Engineer: The surface this antibody Fv covers is a patch of helices and loops on a SUI1 domain-containing protein from Heterotrichida.

The target sequence is: MSFGNSIVDDLEETTNTTNYVHVRIQKRNKRKCLTLIEGMPTDIDLKKVLKYFKKAFSCNGTIVINPETEEKIIQLTGDNRKEVEKFLKEEYIVPENCVKVHGT

The starting heavy and light chains are: VH: EVQLVESGGGLVQPGGSLRLSCAASGFTFSKYNMNWVRQAPGKGLEWVSYIYHILEFSYYADSVKGRFTISRDNAKNSLYLQMNSLRAEDTAVYYCAREYRKASGNVLIIYFDYWGQGTLVTVSS VL: DIVMTQSPLSLPVTPGEPASISCRSSQSLVNYGGQSALDWYLQKPGQSPQLLIYLASNRDSGVPDRFSGSGSGTDFTLKISRVEAEDVGVYYCMQNLIGSTFGQGTRLEIK

Computed backbone of the complex, before any changes:
Amino acid sequence: MSFGNSIVDDLEETTNTTNYVHVRIQKRNKRKCLTLIEGMPTDIDLKKVLKYFKKAFSCNGTIVINPETEEKIIQLTGDNRKEVEKFLKEEYIVPENCVKVHGT
Amino acid sequence: EVQLVESGGGLVQPGGSLRLSCAASGFTFSKYNMNWVRQAPGKGLEWVSYIYHILEFSYYADSVKGRFTISRDNAKNSLYLQMNSLRAEDTAVYYCAREYRKASGNVLIIYFDYWGQGTLVTVSS
Amino acid sequence: DIVMTQSPLSLPVTPGEPASISCRSSQSLVNYGGQSALDWYLQKPGQSPQLLIYLASNRDSGVPDRFSGSGSGTDFTLKISRVEAEDVGVYYCMQNLIGSTFGQGTRLEIK
């Protein structure tokens, strides 16, 4: 573990925030929303992850590209934030502290 | 105790096919990602293929893509490698290897913690 | 495509003396958590490979403390403070950041 409690270590923690998988909600209206997943590891086949999510969460989805960053984003129908977080942590896709769920 | 036992190696002609098996015991096989790694006689280790336990997807080294298929049967605790269109350069000892994968806090640990004894595949006229 | 380059490829060592093996990657191996995704394996004669070091510097259980790993990013070193006869074999570094790739191997022999 390379992290400590110094001021320098605090700066290193801030730098590490750029290495997150972000799980967000985007509301379409009062009753419908999308789950957006950004920052997935590049060595993971996102099409297969999407296929698994659609089956496991009984939802639809697609992969879209952020026009500013060109990053691929998994988009799921409905609020699947809890299910996505569970998958990422239980399958050890990334370190636990690198999963950020937004929009509580 | 974790054990991995490969089988199915042998002599085959170029263009031929073989199917390798890896019998797993001593752990919950369906919870682990699995790999094939090969070593040509007198040469170094070369990763060949990877199969995920939950997503049922696989990755292949460029040298074998399109010719080899990794698969698993969780009910039989078995990993397979179907090798088609075999070439002389596929001659090697083939190992199955278990991926250790854990995450805690900011740390992600991945390595191959158990290896079988290997099975020899010889591709020769 | 991450290329792993080891040096030297052949390393004859007098028993009791130190040994040092270098491994260089074509790109940074730093993962999401800030660790370097670099392992060291030893393959003793006639045996399957076994893990020595993970995340560049952490010894696996049962590995003697004369083995130490260091480095980060792209440059890594495995050191043996005092080589013993049982240390003979081929040492491989392996990256596991994007798939898996082994170095060419370093054959350590007693001279």

How do they meet?

Analyst: All structures and outcomes here are computed predictions, not measurements, and real binding may differ. Numbering is sequential along each chain. Heavy CDR-H2 lies against target Lys48, Tyr52, Phe87 and Glu91, while CDR-H3 follows the target from Tyr92 to Asn97. Light Tyr32 sits among target Asn19, Tyr20, Pro41, Val94 and Cys98. Each step modifies the incumbent, the best design so far.

Engineer: What's the binding outcome of threonine in place of heavy Val107?

Analyst: A predicted improvement, so it carries forward. Threonine adds a hydroxyl to a similar shape in CDR-H3, and both residues only graze target Pro95. Light Tyr32 gains packing with target Val21, but the local contacts don't explain the benefit.

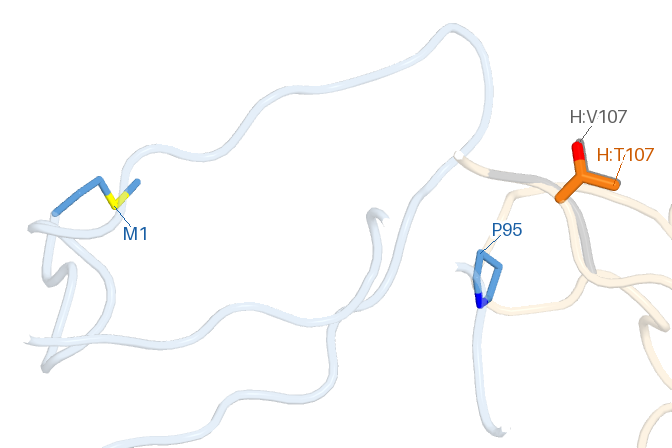
Threonine (orange) in place of heavy Val107 (gray), with target Met1 and Pro95 (blue). Here and below, any dashes link polar atoms that lie close in one sampled model; the text counts only contacts that most of the models share.

Engineer: Do serine in place of heavy Asn106 and aspartate in place of light Asn31 bring stronger binding than the incumbent's?

Analyst: No, predicted binding weakens. Heavy Asn106 packs against and hydrogen-bonds to target Asn97, which the shorter serine hardly reaches. Light position 31 has no lasting contact either way. The pose shifts, and light Tyr32 loses target Val21, Gly39 and Pro41. Both mutations are dropped.

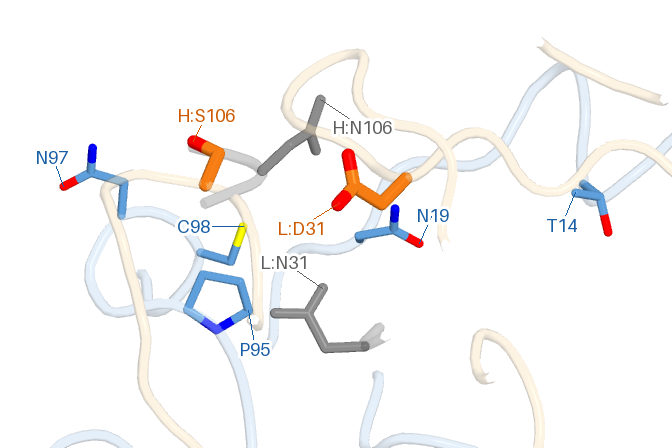
Serine in place of heavy Asn106 and aspartate in place of light Asn31, with target Asn19, Pro95 and Asn97.

Engineer: What's the effect of tyrosine in place of heavy Leu55 and glycine in place of heavy Asn106?

Analyst: Negative, and strongly so in the prediction. The leucine, in CDR-H2, rests against target Val49, Tyr52 and Phe87, whereas tyrosine finds no stable partner. Glycine has no side chain to bond with target Asn97, and neighbouring heavy Gly105 loses a backbone bond to target Glu96. Extra loop flexibility may contribute. The incumbent stays.

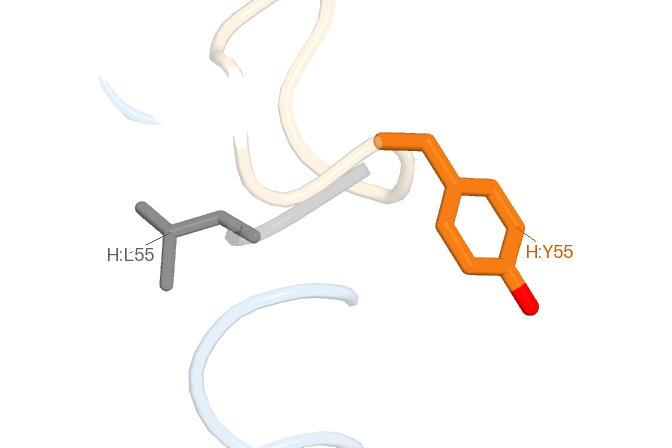
Tyrosine in place of heavy Leu55, with the old binder laid onto the new pose and no target residue near enough to draw.

Engineer: What comes of phenylalanine in place of heavy Asn106 and leucine in place of light Tyr32?

Analyst: A reduction in predicted binding, so neither is kept. Phenylalanine lies against target Tyr20, Asn97 and Cys98 but cannot supply asparagine's hydrogen bond. Leucine retains target Asn19, Tyr20 and Cys98, losing Val21, Pro41, Val94 and the backbone bonds to Gly39 and Met40. It may fill this site less well than a ring.

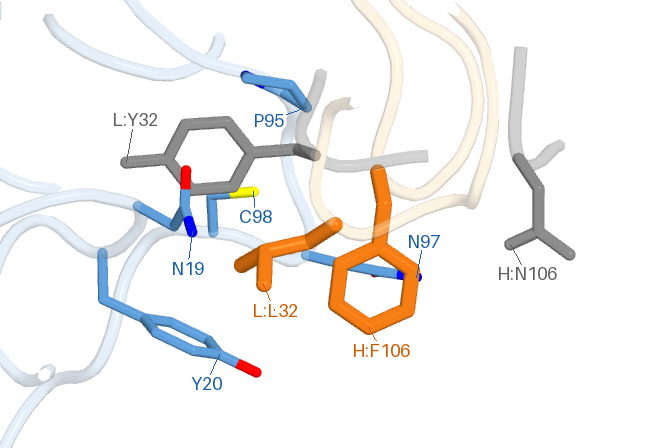
Leucine in place of light Tyr32 and phenylalanine in place of heavy Asn106, the old binder overlaid on the new pose, with target Asn19, Tyr20 and Asn97.

Engineer: Do arginine in place of heavy Lys102 and histidine in place of heavy Leu108 strengthen binding?

Analyst: No, modelled binding weakens, and the incumbent stands. Arginine leans on target Tyr92 as lysine does. Histidine keeps target Pro95 but trades leucine's packing against Tyr92 for a bond to its backbone, while light Tyr32 loses target Val21. A nonpolar side chain may suit the proline ring better, though neither mutation is isolated.

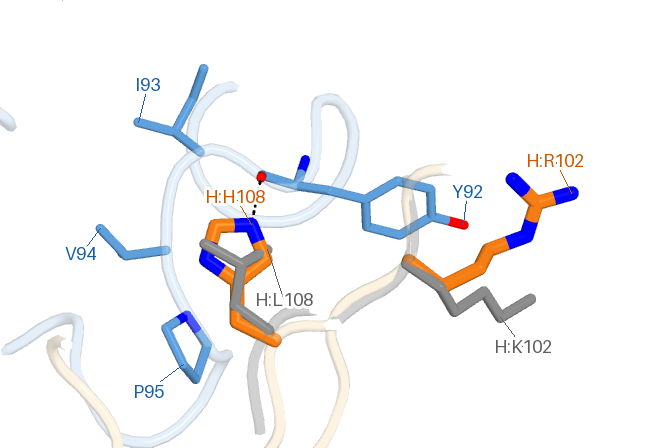
Histidine in place of heavy Leu108 and arginine in place of heavy Lys102, with target Tyr92 through Pro95.

Engineer: What's the effect of leucine in place of heavy Ala103 and methionine in place of heavy Asn106?

Analyst: Sharply negative for predicted binding, so both are discarded. No reliable pose emerges to show new contacts. The incumbent's alanine sits against target Tyr92, where leucine might be crowded, and methionine lacks the amide that bonds to target Asn97.

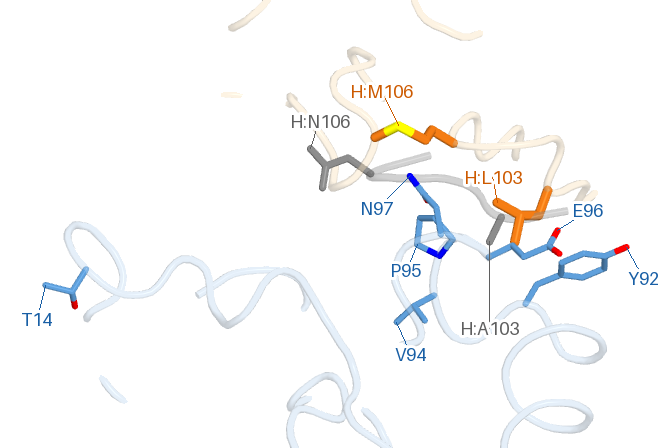
Leucine in place of heavy Ala103 and methionine in place of heavy Asn106, with target Tyr92, Pro95 and Asn97.

Engineer: What's the outcome of glutamate in place of heavy Ala103 and tryptophan in place of light Tyr32?

Analyst: A large predicted reduction, and the incumbent remains. The binder's placement is uncertain, so I can only infer causes. Glutamate brings bulk and charge where alanine meets target Tyr92, and tryptophan may be too wide for the space between target Asn19, Pro41 and Val94.

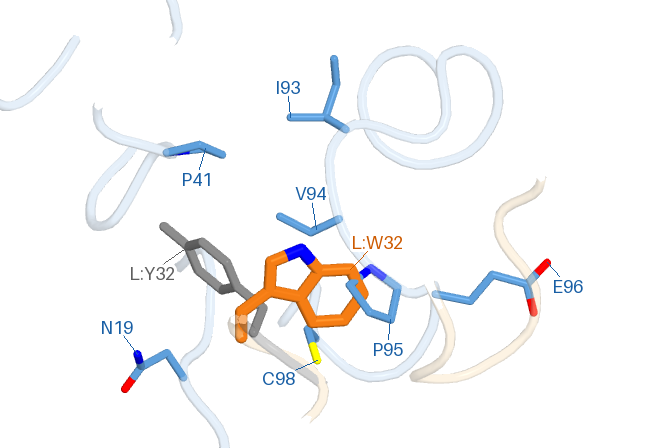
Tryptophan in place of light Tyr32, laid onto the earlier pose, with target Asn19, Pro41, Val94 and Cys98.

Engineer: Do aspartate in place of heavy Leu55 and proline in place of heavy Arg101 beat the incumbent?

Analyst: No, expected binding is far weaker, without a dependable pose. Aspartate would put a charge beside nonpolar target Val49 and Phe87. Proline restricts the loop and removes an arginine that lies against target Tyr92 and bonds to its backbone. Either could be costly, and neither is retained.

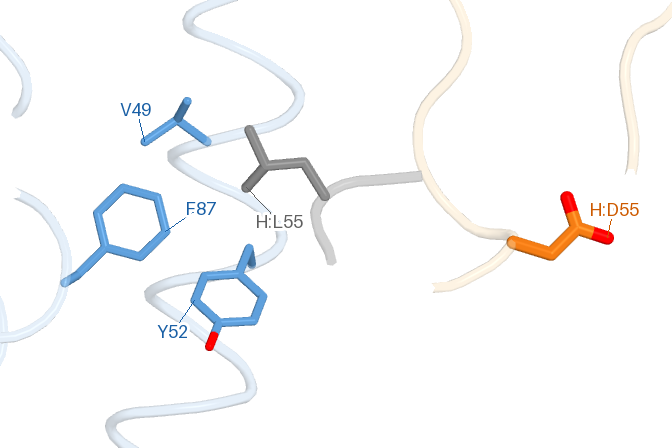
Aspartate in place of heavy Leu55, laid onto the earlier pose, with target Val49, Tyr52 and Phe87.

Engineer: What's the effect of alanine in place of both light Gly33 and light Leu97?

Analyst: Negative, as computed, so the incumbent holds. Light Ala33 turns a glancing contact with target Pro95 into packing, and light position 97 only brushes target Asp43 either way. Light Tyr32 gains bonds to the backbone of target Tyr20 and Val21, while heavy Phe57 loses target Asp45. These contacts don't clearly explain the decline.

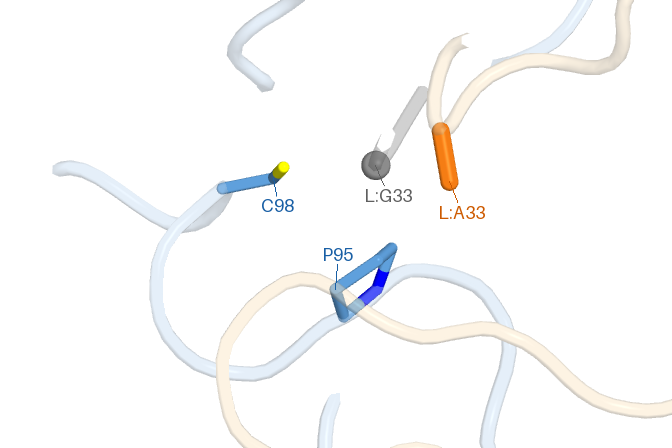
Alanine in place of light Gly33, with target Pro95 and Cys98.

Engineer: What's the binding outcome of phenylalanine in place of heavy Leu55 and lysine in place of heavy Gly105?

Analyst: A predicted improvement, and both join the incumbent. Lysine keeps backbone pairing with target Glu96 and Asn97, and heavy Ser104 now pairs with Glu96 too. However, phenylalanine has no consistent contact where leucine meets target Val49, Tyr52 and Phe87, and heavy Asn106 loses its packing against target Asn97. The extended pairing may help, but neither mutation can be credited alone.

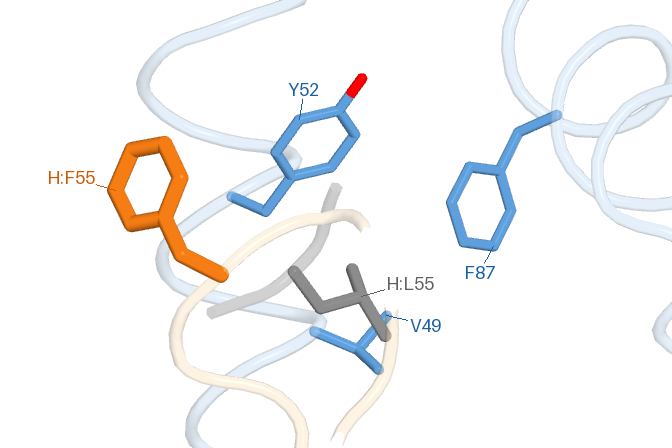
Phenylalanine in place of heavy Leu55, with target Val49, Tyr52 and Phe87.

Engineer: Do glutamine in place of heavy Phe57 and phenylalanine in place of light Tyr32 bring stronger binding?

Analyst: Yes, stronger binding is predicted, and both carry forward. Heavy Phe57 rests on target Lys48, Val49 and Phe87. Glutamine instead lies along target Ile44 and Asp45 and hydrogen-bonds to the backbone of Asp43 and Asp45, a plausible fit between an amide and a loop. The pose shifts, and heavy Phe55 reaches target Ile44. Light Phe32, lacking the hydroxyl, loses the bond to target Gly39, but keeps the ring's packing and bonds through its own backbone to target Asn19.

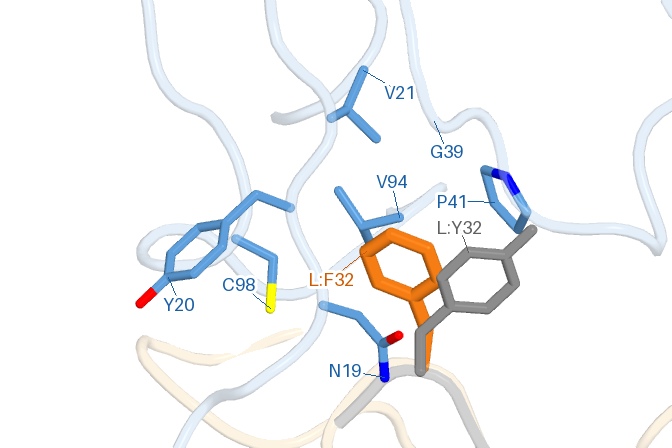
Phenylalanine in place of light Tyr32, the old binder overlaid on the new pose, with target Asn19, Tyr20, Gly39 and Pro41.

Engineer: What's the effect of serine in place of heavy Arg98 and leucine in place of heavy Tyr111?

Analyst: Negative in the prediction, so neither stays. Neither position steadily touches the target, before or after. Other CDR-H3 residues gain packing with target Val8 and Leu11, while heavy Glu56 loses its backbone bond to target Lys48. The original residues may support the loop's shape, but the contacts leave that open.

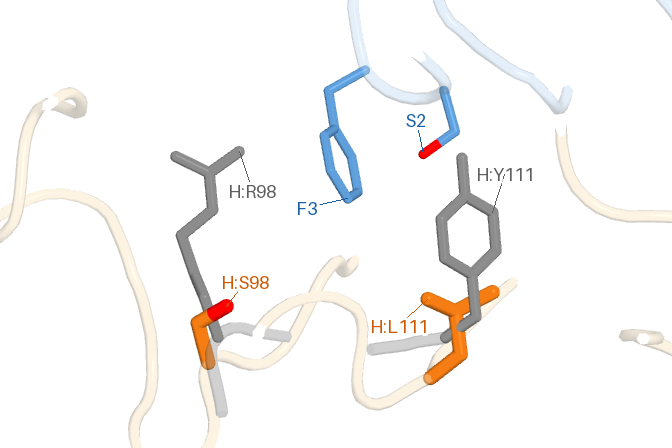
Leucine in place of heavy Tyr111 and serine in place of heavy Arg98, with target Ser2 and Phe3.

Engineer: What comes of asparagine in place of both heavy Asp113 and light Phe32?

Analyst: A reduction in modelled binding, leaving the incumbent unchanged. Heavy position 113 has no persistent contact in either form. Light Asn32 bonds to the backbone of target Asn19, but of the ring's packing partners only Val94 remains. The pose shifts and heavy Leu108 gains target Tyr92, apparently too little compensation.

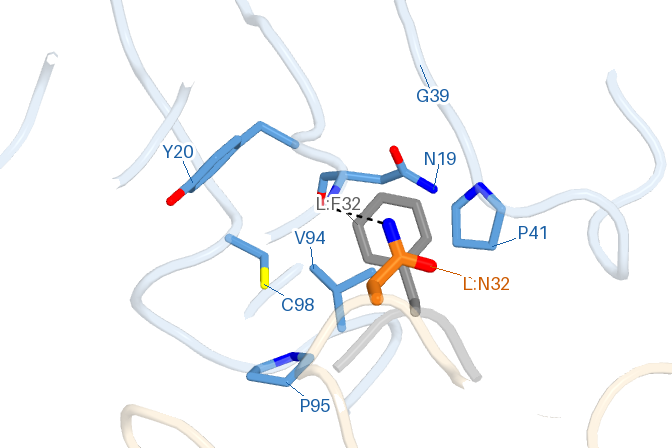
Asparagine in place of light Phe32, with target Asn19, Tyr20, Pro41 and Val94.

Engineer: Do arginine in place of heavy Gln57 and methionine in place of heavy Leu108 strengthen binding?

Analyst: No, predicted binding falls steeply, and both are dropped. There is no trustworthy pose to inspect. Although target Asp43 and Asp45 are acidic, glutamine bonds to their backbone, a fit the longer arginine may not reproduce. Flexible methionine might also sit less snugly than leucine on target Pro95.

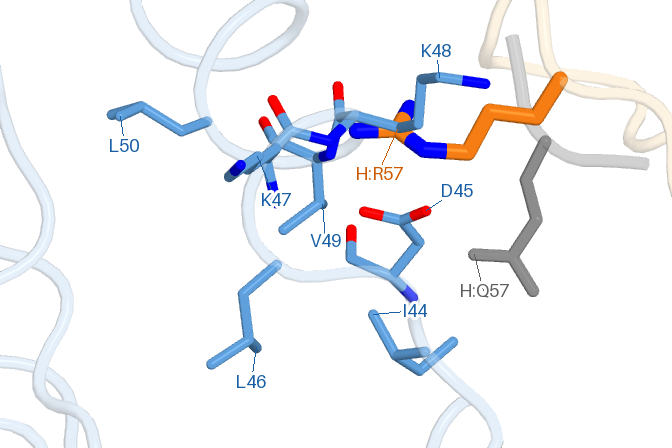
Arginine in place of heavy Gln57, laid onto the earlier pose, with target Ile44 through Leu50.

Engineer: What's the effect of lysine in place of heavy Ser104 and aspartate in place of heavy Leu108?

Analyst: Negative, by a wide predicted margin, so the incumbent stays. The new pose is unresolved. Lysine might disturb the backbone pairing that serine makes with target Glu96, and aspartate would replace a nonpolar contact on target Pro95 with a charge that is costly to bury.

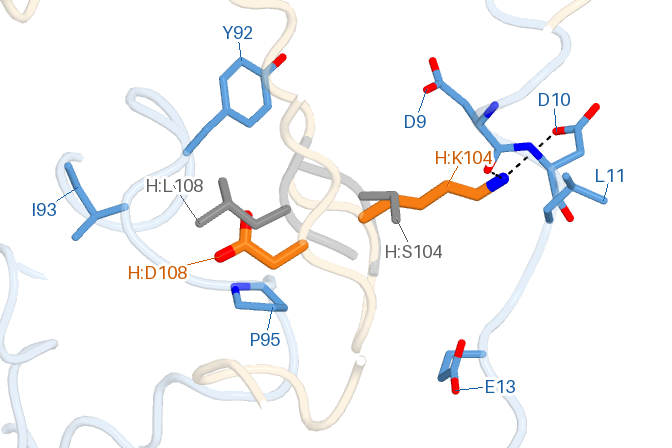
Lysine in place of heavy Ser104 and aspartate in place of heavy Leu108, with target Asp9, Glu13, Tyr92 and Pro95.

Engineer: What's the outcome of asparagine in place of heavy Gln57 and proline in place of heavy Lys105?

Analyst: A predicted reduction, and neither is kept. Asparagine, a carbon shorter, loses the hold on target Asp43 through Asp45 and merely skims Lys48. Proline, which has no backbone amide hydrogen, pairs with target Asn97 but no longer Glu96. The pose shifts, bringing heavy Leu108 against target Tyr92. Either loss could account for the decline.

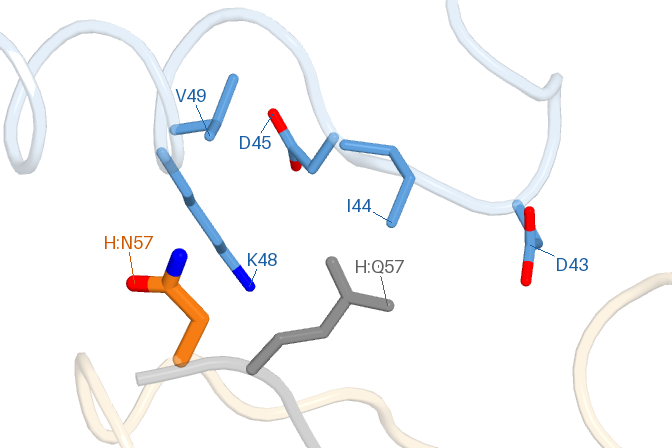
Asparagine in place of heavy Gln57, with target Asp43, Ile44, Asp45 and Lys48.

Engineer: Does arginine in place of heavy Lys31 bring stronger binding than the incumbent's?

Analyst: No, predicted binding is about the same, so lysine stays. The pose shifts, but neither residue makes lasting target contact from this CDR-H1 position, and both are positively charged, which may be why little changes.

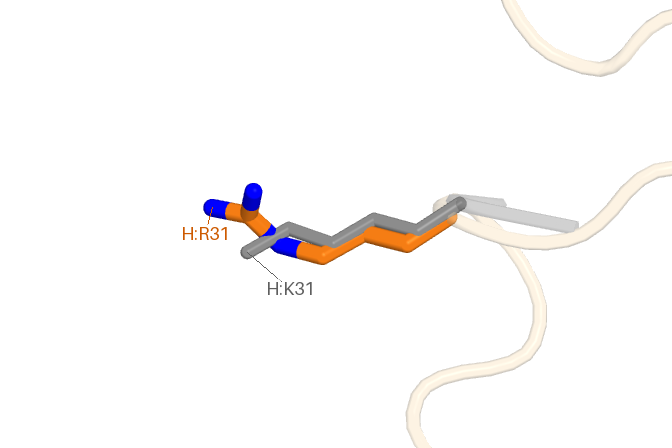
Arginine in place of heavy Lys31, with no target residue near enough to draw.

Engineer: Which design is best overall?

Analyst: The incumbent, whose predicted binding is far better than the start's, with a confidently modelled interface. Its heavy chain has phenylalanine in place of Leu55, glutamine in place of Phe57, lysine in place of Gly105 and threonine in place of Val107. Its light chain has phenylalanine in place of Tyr32.

Its sequence is: VH: EVQLVESGGGLVQPGGSLRLSCAASGFTFSKYNMNWVRQAPGKGLEWVSYIYHIFEQSYYADSVKGRFTISRDNAKNSLYLQMNSLRAEDTAVYYCAREYRKASKNTLIIYFDYWGQGTLVTVSS VL: DIVMTQSPLSLPVTPGEPASISCRSSQSLVNFGGQSALDWYLQKPGQSPQLLIYLASNRDSGVPDRFSGSGSGTDFTLKISRVEAEDVGVYYCMQNLIGSTFGQGTRLEIK

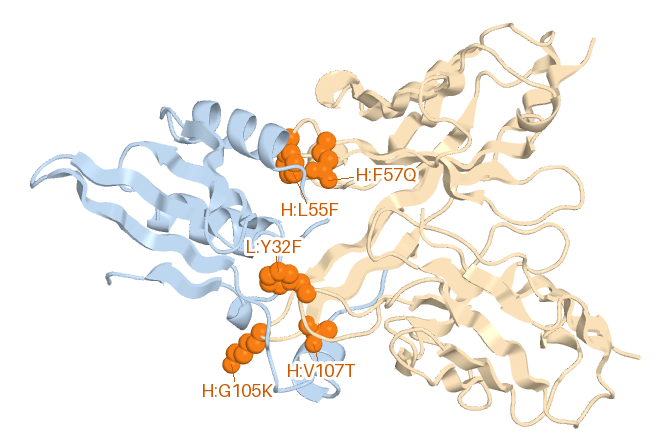
The final complex, with the target pale blue, the binder pale orange and side chains that differ from the start as orange spheres.

Engineer: So what does this target want from a binder?

Analyst: The predictions favor three anchors, though mostly paired mutations make individual preferences tentative. One is phenylalanine or tyrosine at light position 32, among target Asn19, Tyr20, Val21, Pro41, Val94 and Cys98.

Another is CDR-H2, with a hydrophobic residue at heavy 55 and glutamine at heavy 57, long enough to reach the backbone of target Asp43 and Asp45. In the final model, heavy Phe55 nestles against target Ile44, Lys48, Val49, Tyr52 and Phe87.

The third is CDR-H3. Heavy Arg101, Lys102 and a small Ala103 meet target Tyr92, while the backbone of heavy 104 and 105 pairs along target Glu96 and Asn97. Heavy Asn106 offers an amide to target Thr17 and Asn97, and heavy Leu108 covers target Pro95.

The predictions disfavor designs with aspartate at heavy 55 or 108, bulk at heavy 103, proline at heavy 101 or 105, or a replacement for heavy Asn106. They also argue against asparagine or arginine at heavy 57, and against leucine, asparagine or tryptophan at light 32.